# A minibinder against an actinomycete Aha1-like protein

The starting design was a helical minibinder of 81 residues, set against an Activator of Hsp90 ATPase homologue 1/2-like C-terminal domain-containing protein from Actinomycetes. All structures and binding effects described here were inferred by computation, and none was observed in an experiment.

Target sequence: MSIRTITRAVDVAAPPERVWEVLFDDATYRQWTAEFMPGSHARTDWQEGSTARFLDPSGSGMLGRVVVARRPEVLEIEYDGLVSAGQDDTGSETAREYRGAKESYRLTRTPDGTHLAVAADTGEELHDDMSAAWDRALARVQELARTGAALTRPGPSTSPQGTTAP

Starting binder sequence: ERLSRRLARTLFRLLVLNFRGVGAALQAALEANGRERPPGETAEDIFLELTIDEIRQVVEAFPERQREIARRLFRRMEREN

Folding the sequences together gives this model.
């Protein structure tokens, strides 16, 4: 199977810190990745060096590592194989074929929000179908980030919530 | 009754490398046939042992968007078999 990289860039009307939350916090991650498959979720702390499992409702999916995490600017994943019903599979022929595939997110602050650039390796045969899915998913990211930004108002009595992952 | 091992592997790889959801679809097909997921086997190992009718059930278990894509790939494998 030949691997072909999909690249996309969108502008998001929210600061990079908010776009990062939309991308990687569990509740919003589930929403935008549903454009690829309903019930998609991730098991990871999104920290550099951590294992990440990208799963469907059966607990099957993809196994990877977070190879770069510089919040809120860069996240890069390198895939190591598959997950089959909760068990990692790095040994099967198919798992080895996908090993080394990459997925990256780059967020750049702009005057009106964030420029989000995504690169994801995919199989050549479904490049167009997966590109369309990325277009829908990124549109969902734009919606989620704007909605949260529209609901968030700094005020004298409101303390912003910060989250620091270990 | 079965795709050749090469064509079944090709179909599995196209599905799994482009979709999440192959696991859920495979599970639904196993349950529809009263089969338990064999312990210790990868999704690929299980898929390679399916009959053509069972693979069709996997394909039909995908959500609507992915199902049309999976059908297209499956029909291609059937023609080549």
């Amino acid at each position: 199977m030949s691997i072909r990289t999909i690249t996309r860039a969108v502008d998001v009307a929210a600061p990079p810190e908010r776009v990062w939350e939309v991308l990687f916090d569990d509740a919003t991650y589930r929403q935008w990745t549903a454009e690829f498959m309903p019930g998609s979720h991730a098991r990871t702390d999104w920290q550099e060096g951590s294992t990440a499992r990208f799963l469907d409702p059966s607990g099957s999916g993809m196994l990877g590592r977070v190879v770069v995490a510089r919040r809120p600017e860069v996240l890069e994943i390198e895939y190591d194989g598959l997950v089959s019903a909760g068990q990692d599979d790095t040994g099967s022929e198919t798992a080895r074929e996908y090993r080394g595939a990459k997925e990256s997110y780059r967020l750049t602050r702009t005057p009106d929000g964030t420029h989000l650039a995504v690169a994801a390796d995919t199989g050549e045969e479904l490049h167009d179908d997966m590109s369309a899915a990325w277009d829908r998913a990124l549109a969902r990211v734009q919606e989620l980030a704007r909605t949260g930004a529209a609901l968030t108002r700094p005020g004298p009595s409101t303390s912003p919530q910060g989250t620091t992952a270990p | 009754e079965r795709l050749s091992r090469r064509l079944a592997r090709t179909l599995f790889r196209l599905l799994v490398l482009n979709f999440r959801g192959v696991g859920a679809a495979l599970q639904a097909a196993l349950e529809a046939n009263g089969r338990e997921r064999p312990p210790g086997e990868t999704a690929e190992d299980i898929f390679l042992e399916l009959t053509i009718d069972e693979i069709r059930q996997v394909v039909e278990a995908f959500p609507e968007r992915q199902r049309e894509i999976a059908r297209r790939l499956f029909r291609r494998m059937e023609r080549e078999n």

The binder's first helix ran from target E93, T94 and E97 to target L126 and M130. Just beyond it, binder R20 reached target Y29 and F54, and the backbone leading into helix 2 hydrogen-bonded to target D56 and S58. A later loop and the start of helix 3 met target S84, A85 and D89. Helix 5 and its preceding loop lay against target residues E35 to P38, L126 and D129.

Each variant was compared with its parent, the best design up to that point. All mutations were in the binder.

## G23L

With G23L, at the start of helix 2, predicted binding was far weaker. The glycine backbone had hydrogen-bonded to target D56, whereas the leucine variant could not be placed reliably on the target. There were thus no new contacts to interpret, but such a close backbone approach may leave no room for a bulky side chain. Glycine was retained.

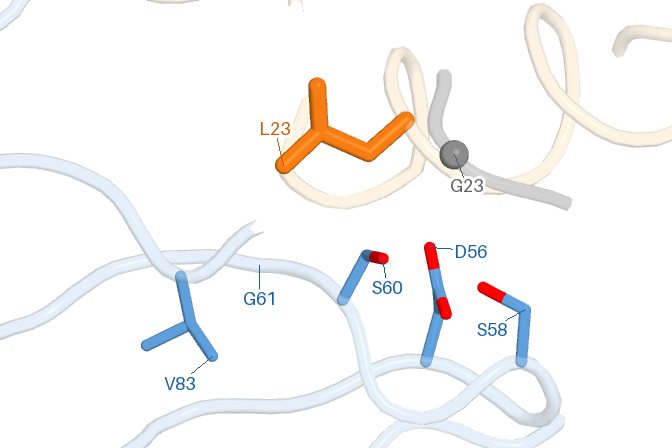
G23L is shown with the old residue in gray, the new side chain in orange, and target D56, S58, S60, G61 and V83 in blue. These views use one predicted model apiece and draw its polar contacts as dashes; the description keeps to bonds found in a majority of the models.

## N18A

N18A, in helix 1, came out ahead in the prediction. The asparagine had hydrogen-bonded to target T122 and the G123 backbone while resting against L126 and M130. Alanine kept only the L126 contact. Its neighbors also shifted: binder F19 moved from target L126 to M37, and binder R20 from target M37 to M62.

An amide must shed water to sit among nonpolar side chains, and its hydrogen bonds here may not have repaid that cost. This variant became the parent.

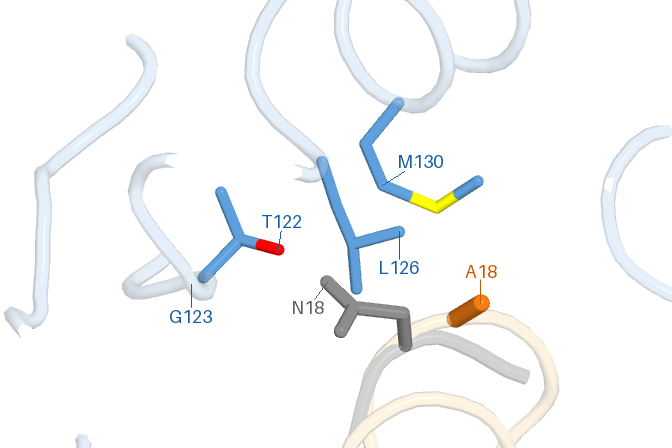
N18A is shown beside target T122, G123, L126 and M130.

## L17G

Computed binding went up with L17G, one position earlier in helix 1. Leucine had lain against target Y98 and L126, while glycine made a backbone hydrogen bond to Y98. Binder L14 lost its contact with target M1, and binder R76 its packing against target E125.

Glycine usually destabilizes a helix, so the gain suggests that a close approach to target Y98 was worth more than the leucine's packing. L17G was carried forward with N18A.

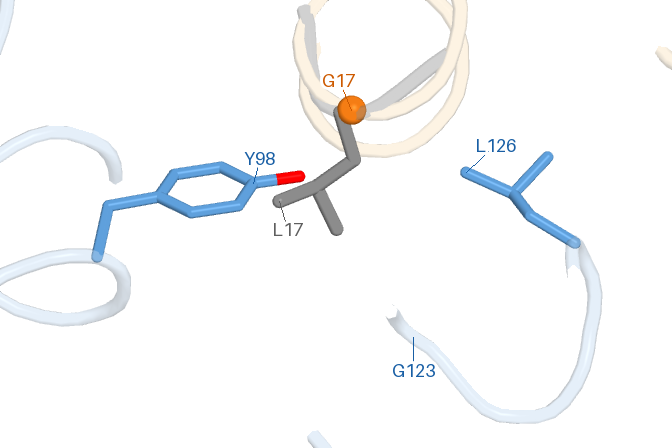
L17G is shown with target Y98, G123 and L126.

## L14E

L14E left predicted binding about the same. In helix 1, leucine had touched target E125 and L126. Glutamate kept those contacts, reached target G123 and hydrogen-bonded to the backbone from E124 to L126, but the bond between binder G17 and target Y98 disappeared. That loss and the cost of desolvating a carboxylate may have offset the new bonds. The parent kept leucine.

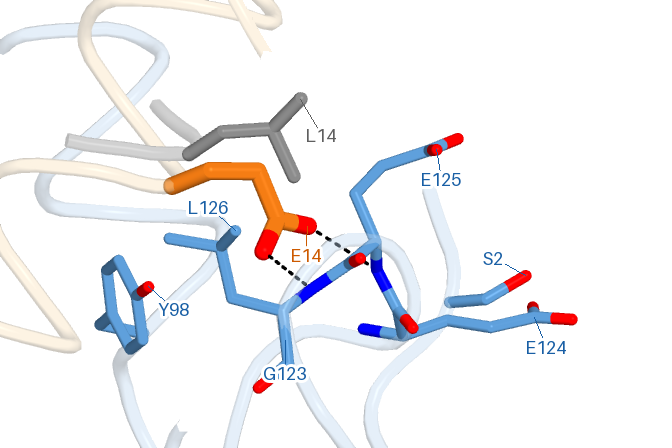
L14E appears near target Y98 and the stretch from G123 to L126.

## I69H

The helix 5 mutation I69H was expected to reduce affinity. Isoleucine had rested against target D129, and histidine added a hydrogen bond to that contact. Elsewhere, binder R9 gained a bond to target T94, but binder R20 lost its bond to target Y79 and binder R65 drew away from target R136. The ring may have disturbed the wider fit, although the local contacts did not explain the decline. The mutation was dropped.

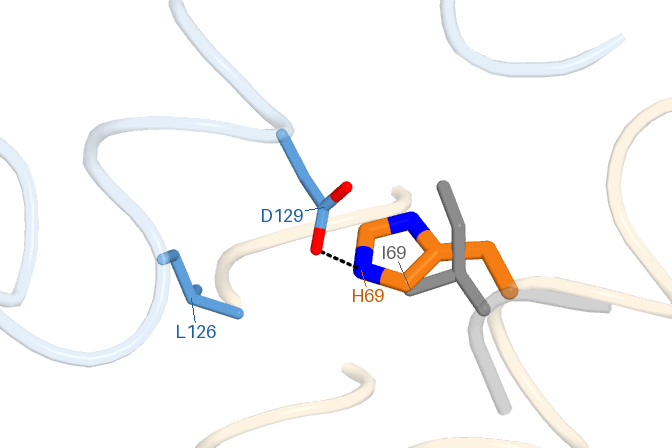
I69H is drawn with target L126 and D129.

## A43H

Computed binding held about level with A43H, at the start of helix 3. Both alanine and histidine hydrogen-bonded to target S84 through the backbone, and the ring added no contact. An interaction made by the main chain can plausibly survive such a change of side chain. Alanine stayed.

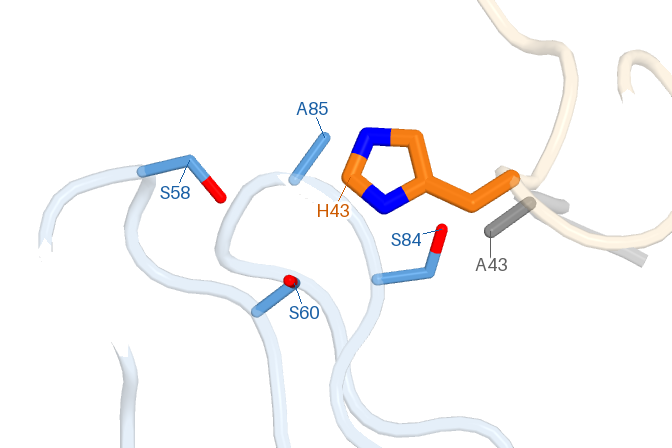
A43H is shown with target S58, S60, S84 and A85.

## R37W

R37W, in the loop before helix 3, made the design more likely to bind, by the model. Arginine had hydrogen-bonded to target S84 and touched A85. Tryptophan gave up the bond and lay against both residues. A broad, rigid ring may cover these small loop residues better than a flexible, charged chain does. The new parent was N18A+L17G+R37W.

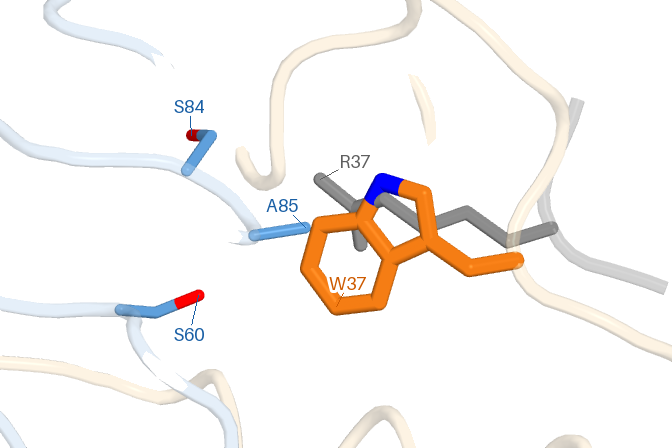
R37W appears beside target S60, S84 and A85.

## V16K

V16K came out behind in the prediction. Valine, in helix 1, had contacted target Y98. The longer lysine also reached target M62 and L82 and hydrogen-bonded to the G61 backbone, while binder F12 lost contact with target L82. The likely cost was a positive charge placed among nonpolar side chains with no acidic partner. Valine was kept.

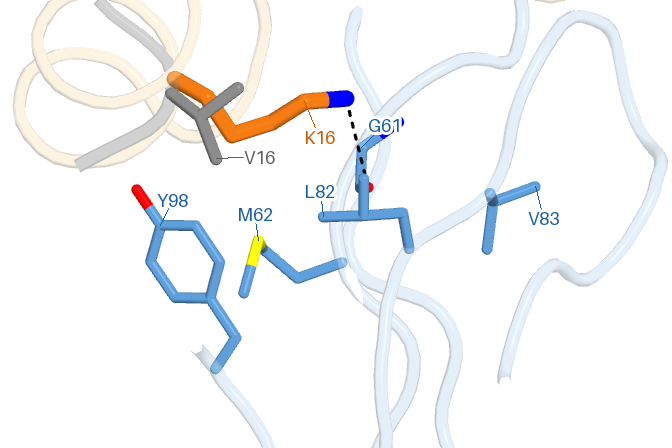
V16K is shown among target G61, M62, L82, V83 and Y98.

## G17I

Predicted binding was weaker with G17I in helix 1. Isoleucine touched target M1, Y98, T122, G123 and L126, but the backbone bond that glycine had made to Y98 was gone. Binder R13 also lost its backbone bond and packing with that tyrosine.

Both leucine and isoleucine therefore fared worse than glycine here, which suggests that bulk kept the helix backbone from engaging target Y98. The parent retained G17.

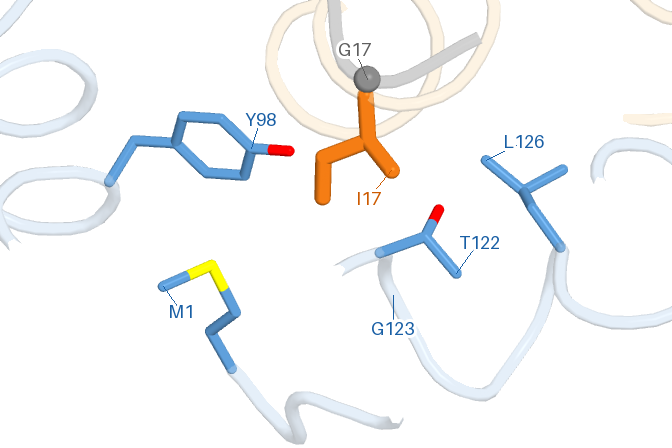
G17I is drawn with target M1, Y98, T122, G123 and L126.

## R9N

R9N, earlier in helix 1, had little effect on computed binding. Arginine had formed a salt bridge with target E93, whereas asparagine only grazed E93 and T94. Binder V16 gained a contact with target T94, and binder E44 came near the like charge of target E93. The salt bridge apparently contributed little overall, as is common for ion pairs open to water. The parent was unchanged.

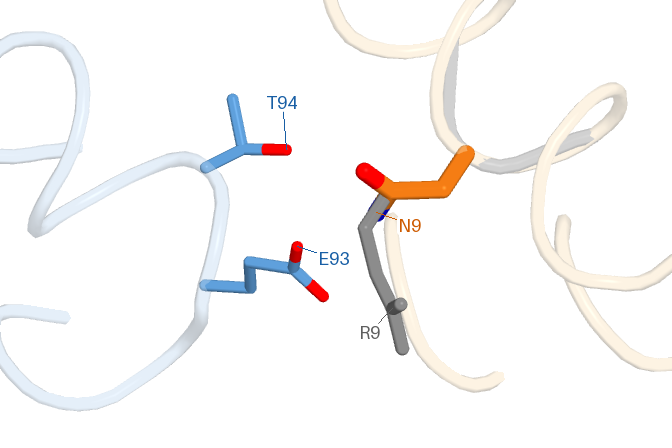
R9N appears with target E93 and T94.

## Q66N

The Q66N variant finished about even with its parent in the prediction. In helix 5, glutamine had hydrogen-bonded to the backbone of target F36 and leaned on F36 and M37. The shorter amide preserved the bond but lost the packing, while binder R65 traded its packing against target R136 for contacts with A34 and P38. Either the hydrogen bond sufficed or these shifts may have compensated. Glutamine stayed.

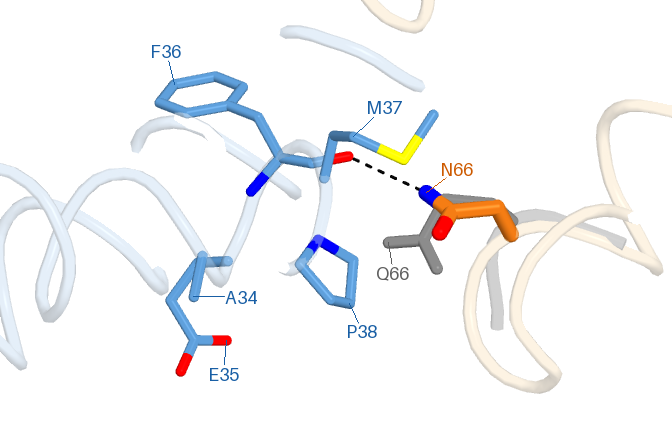
Q66N is shown along target residues A34 to P38.

## R13N

R13N, in helix 1, was expected to leave affinity much as it was. Asparagine preserved the arginine's contacts with target M1, T94 and Y98, including the backbone bond to Y98. Hydrogen bonds to target E97 and Y98 replaced the salt bridge with E97, so a neutral polar group seemed able to stand in for the charge. The mutation was not adopted.

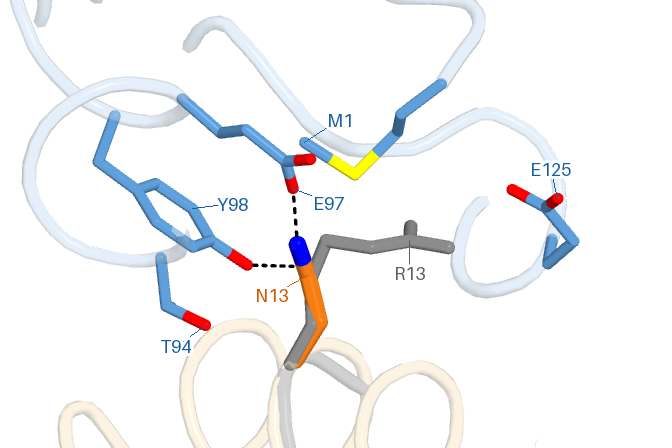
R13N is drawn with target M1, T94, E97, Y98 and E125.

## A18L

By the model, A18L was about as likely to bind as its parent. Alanine had touched only target L126, and leucine extended from helix 1 to D129 and M130 as well. In exchange, binder R20 lost its bond to target Y29, and binder I69 its contact with target D129.

Since a larger nonpolar residue was tolerated, the earlier asparagine's drawback was probably polarity more than size, though the two comparisons used different parents. Alanine remained.

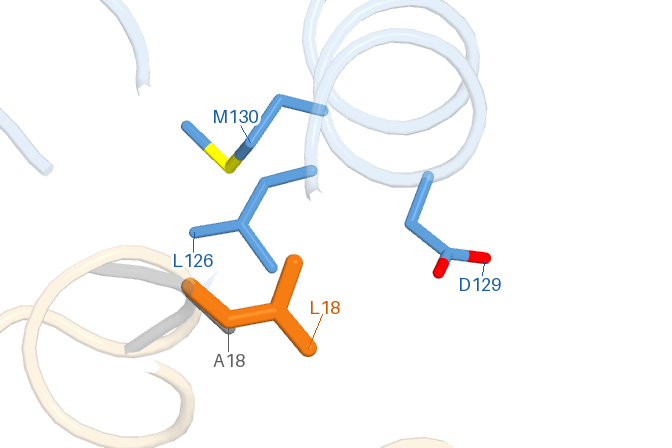
A18L appears beside target L126, D129 and M130.

## R76H

Predicted binding hardly moved with R76H in helix 5. Arginine had only brushed target E125, and histidine made no lasting contact with the target. There was apparently little to lose at this edge of the interface, and the parent kept arginine.

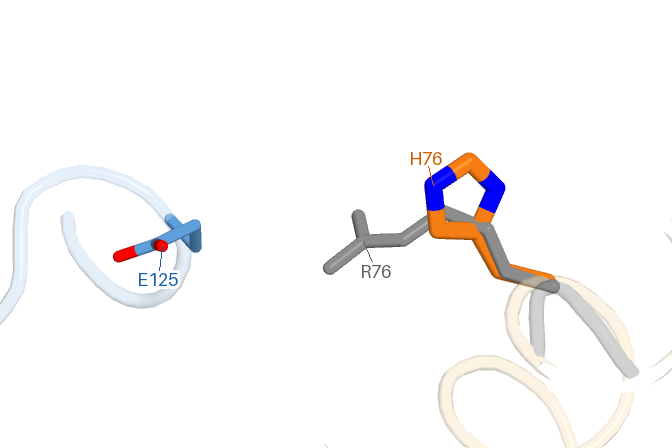
R76H is shown with target E125.

## E41H

E41H, in the loop before helix 3, produced no clear change in computed binding. Glutamate and histidine each made only glancing contact with target S84, so the negative charge seemed to have no important partner. The mutation was set aside.

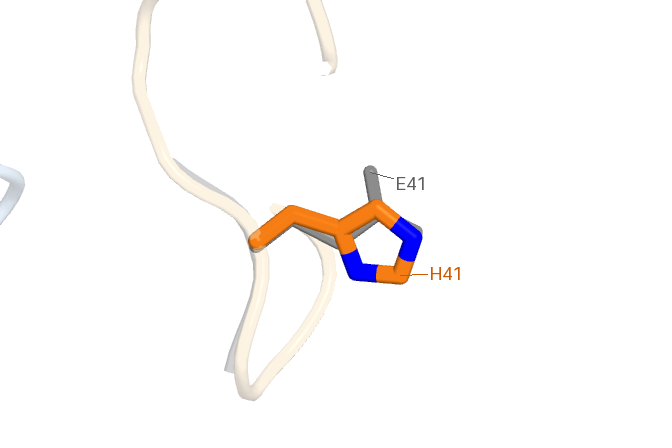
E41H is shown with no target residue close enough to be drawn.

## A24N

A24N came out neither ahead nor behind in the prediction. At this helix 2 position, both residues touched target D56 and made backbone hydrogen bonds to D56 and S58. Asparagine also reached target P57, without evident benefit. The unchanged backbone bonds were probably what counted, and alanine was retained.

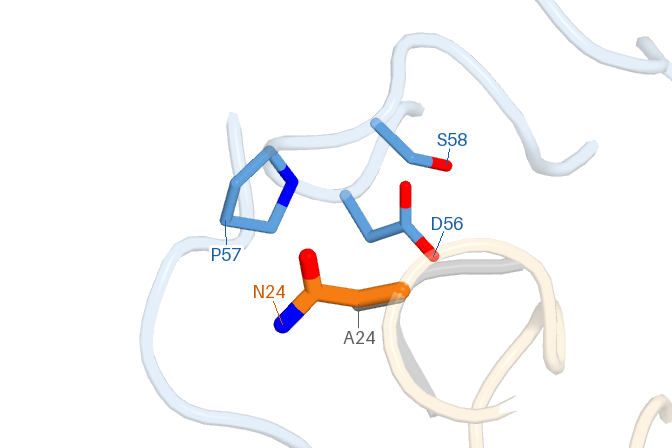
A24N is drawn beside target D56, P57 and S58.

## E41D

With E41D, predicted binding was essentially unchanged. Aspartate kept the charge on a shorter side chain and, like glutamate, scarcely reached target S84. Together with the histidine variant, this suggested that the loop position had little role in recognition. Glutamate stayed.

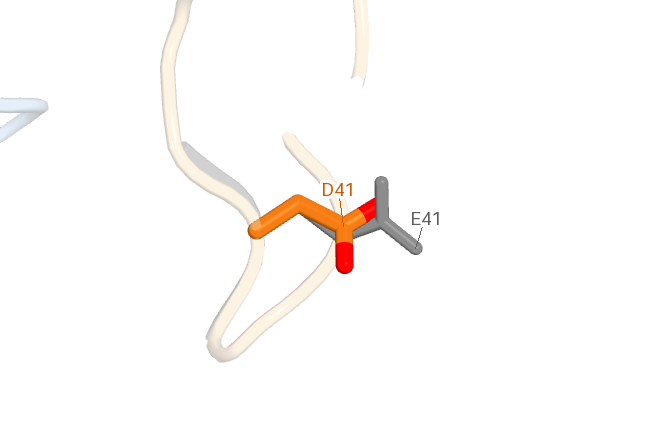
E41D appears without target residues, none being near enough to draw.

## I69V

I69V was expected neither to enhance nor to reduce affinity appreciably. Valine, one carbon smaller, rested against target D129 as isoleucine had. Compared with the histidine result, this suggested that the helix 5 site suited a branched aliphatic residue better than a polar ring. The parent was kept.

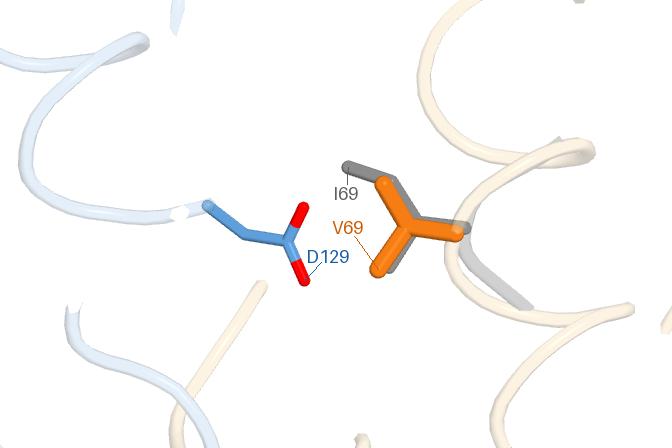
I69V is shown next to target D129.

## The final design: L17G+N18A+R37W

The best design overall carried L17G+N18A+R37W. Its predicted binding was far stronger than that of the starting design, and its interface was modelled with confidence.

Final binder sequence: ERLSRRLARTLFRLLVGAFRGVGAALQAALEANGREWPPGETAEDIFLELTIDEIRQVVEAFPERQREIARRLFRRMEREN

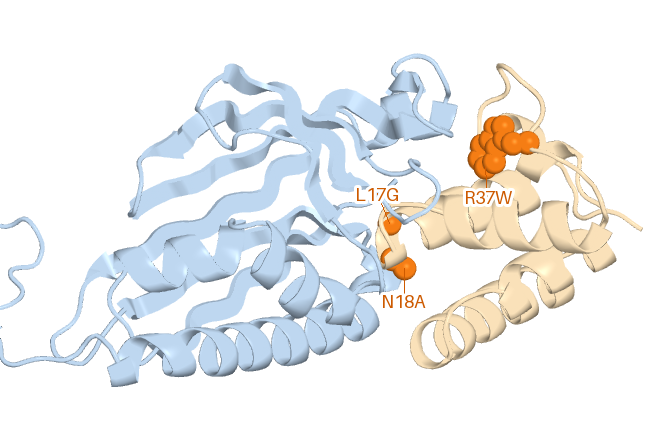
The whole final complex is shown with the target in pale blue, the binder in pale orange and the side chains that differ from the start as orange spheres.

## What this target wants from a binder

The predictions favored close backbone approaches, with glycine at binder position 17 against target Y98 and at position 23 against target D56. They also favored nonpolar side chains at several binder positions: valine at 16 beside target Y98, alanine or leucine at 18 against target L126, tryptophan at 37 over target S84 and A85, and isoleucine or valine at 69.

Binder R20 appeared to be an anchor, hydrogen-bonding to target Y29 and Y79 and pairing with E103. Binder F19, F62 and P63 gathered around target M37. These binder residues were never varied, so their importance was inferred from structure alone. Binder positions 9, 13, 14, 24, 41, 43, 66 and 76 accepted the substitutions tried with little predicted effect.

The predictions disfavored bulk at binder position 17 and especially at 23, along with lysine at 16, asparagine at 18 and histidine at 69. Added contacts or side-chain hydrogen bonds were not enough on their own. The favored designs let the backbone come close and kept polar groups away from nonpolar patches where they were poorly compensated.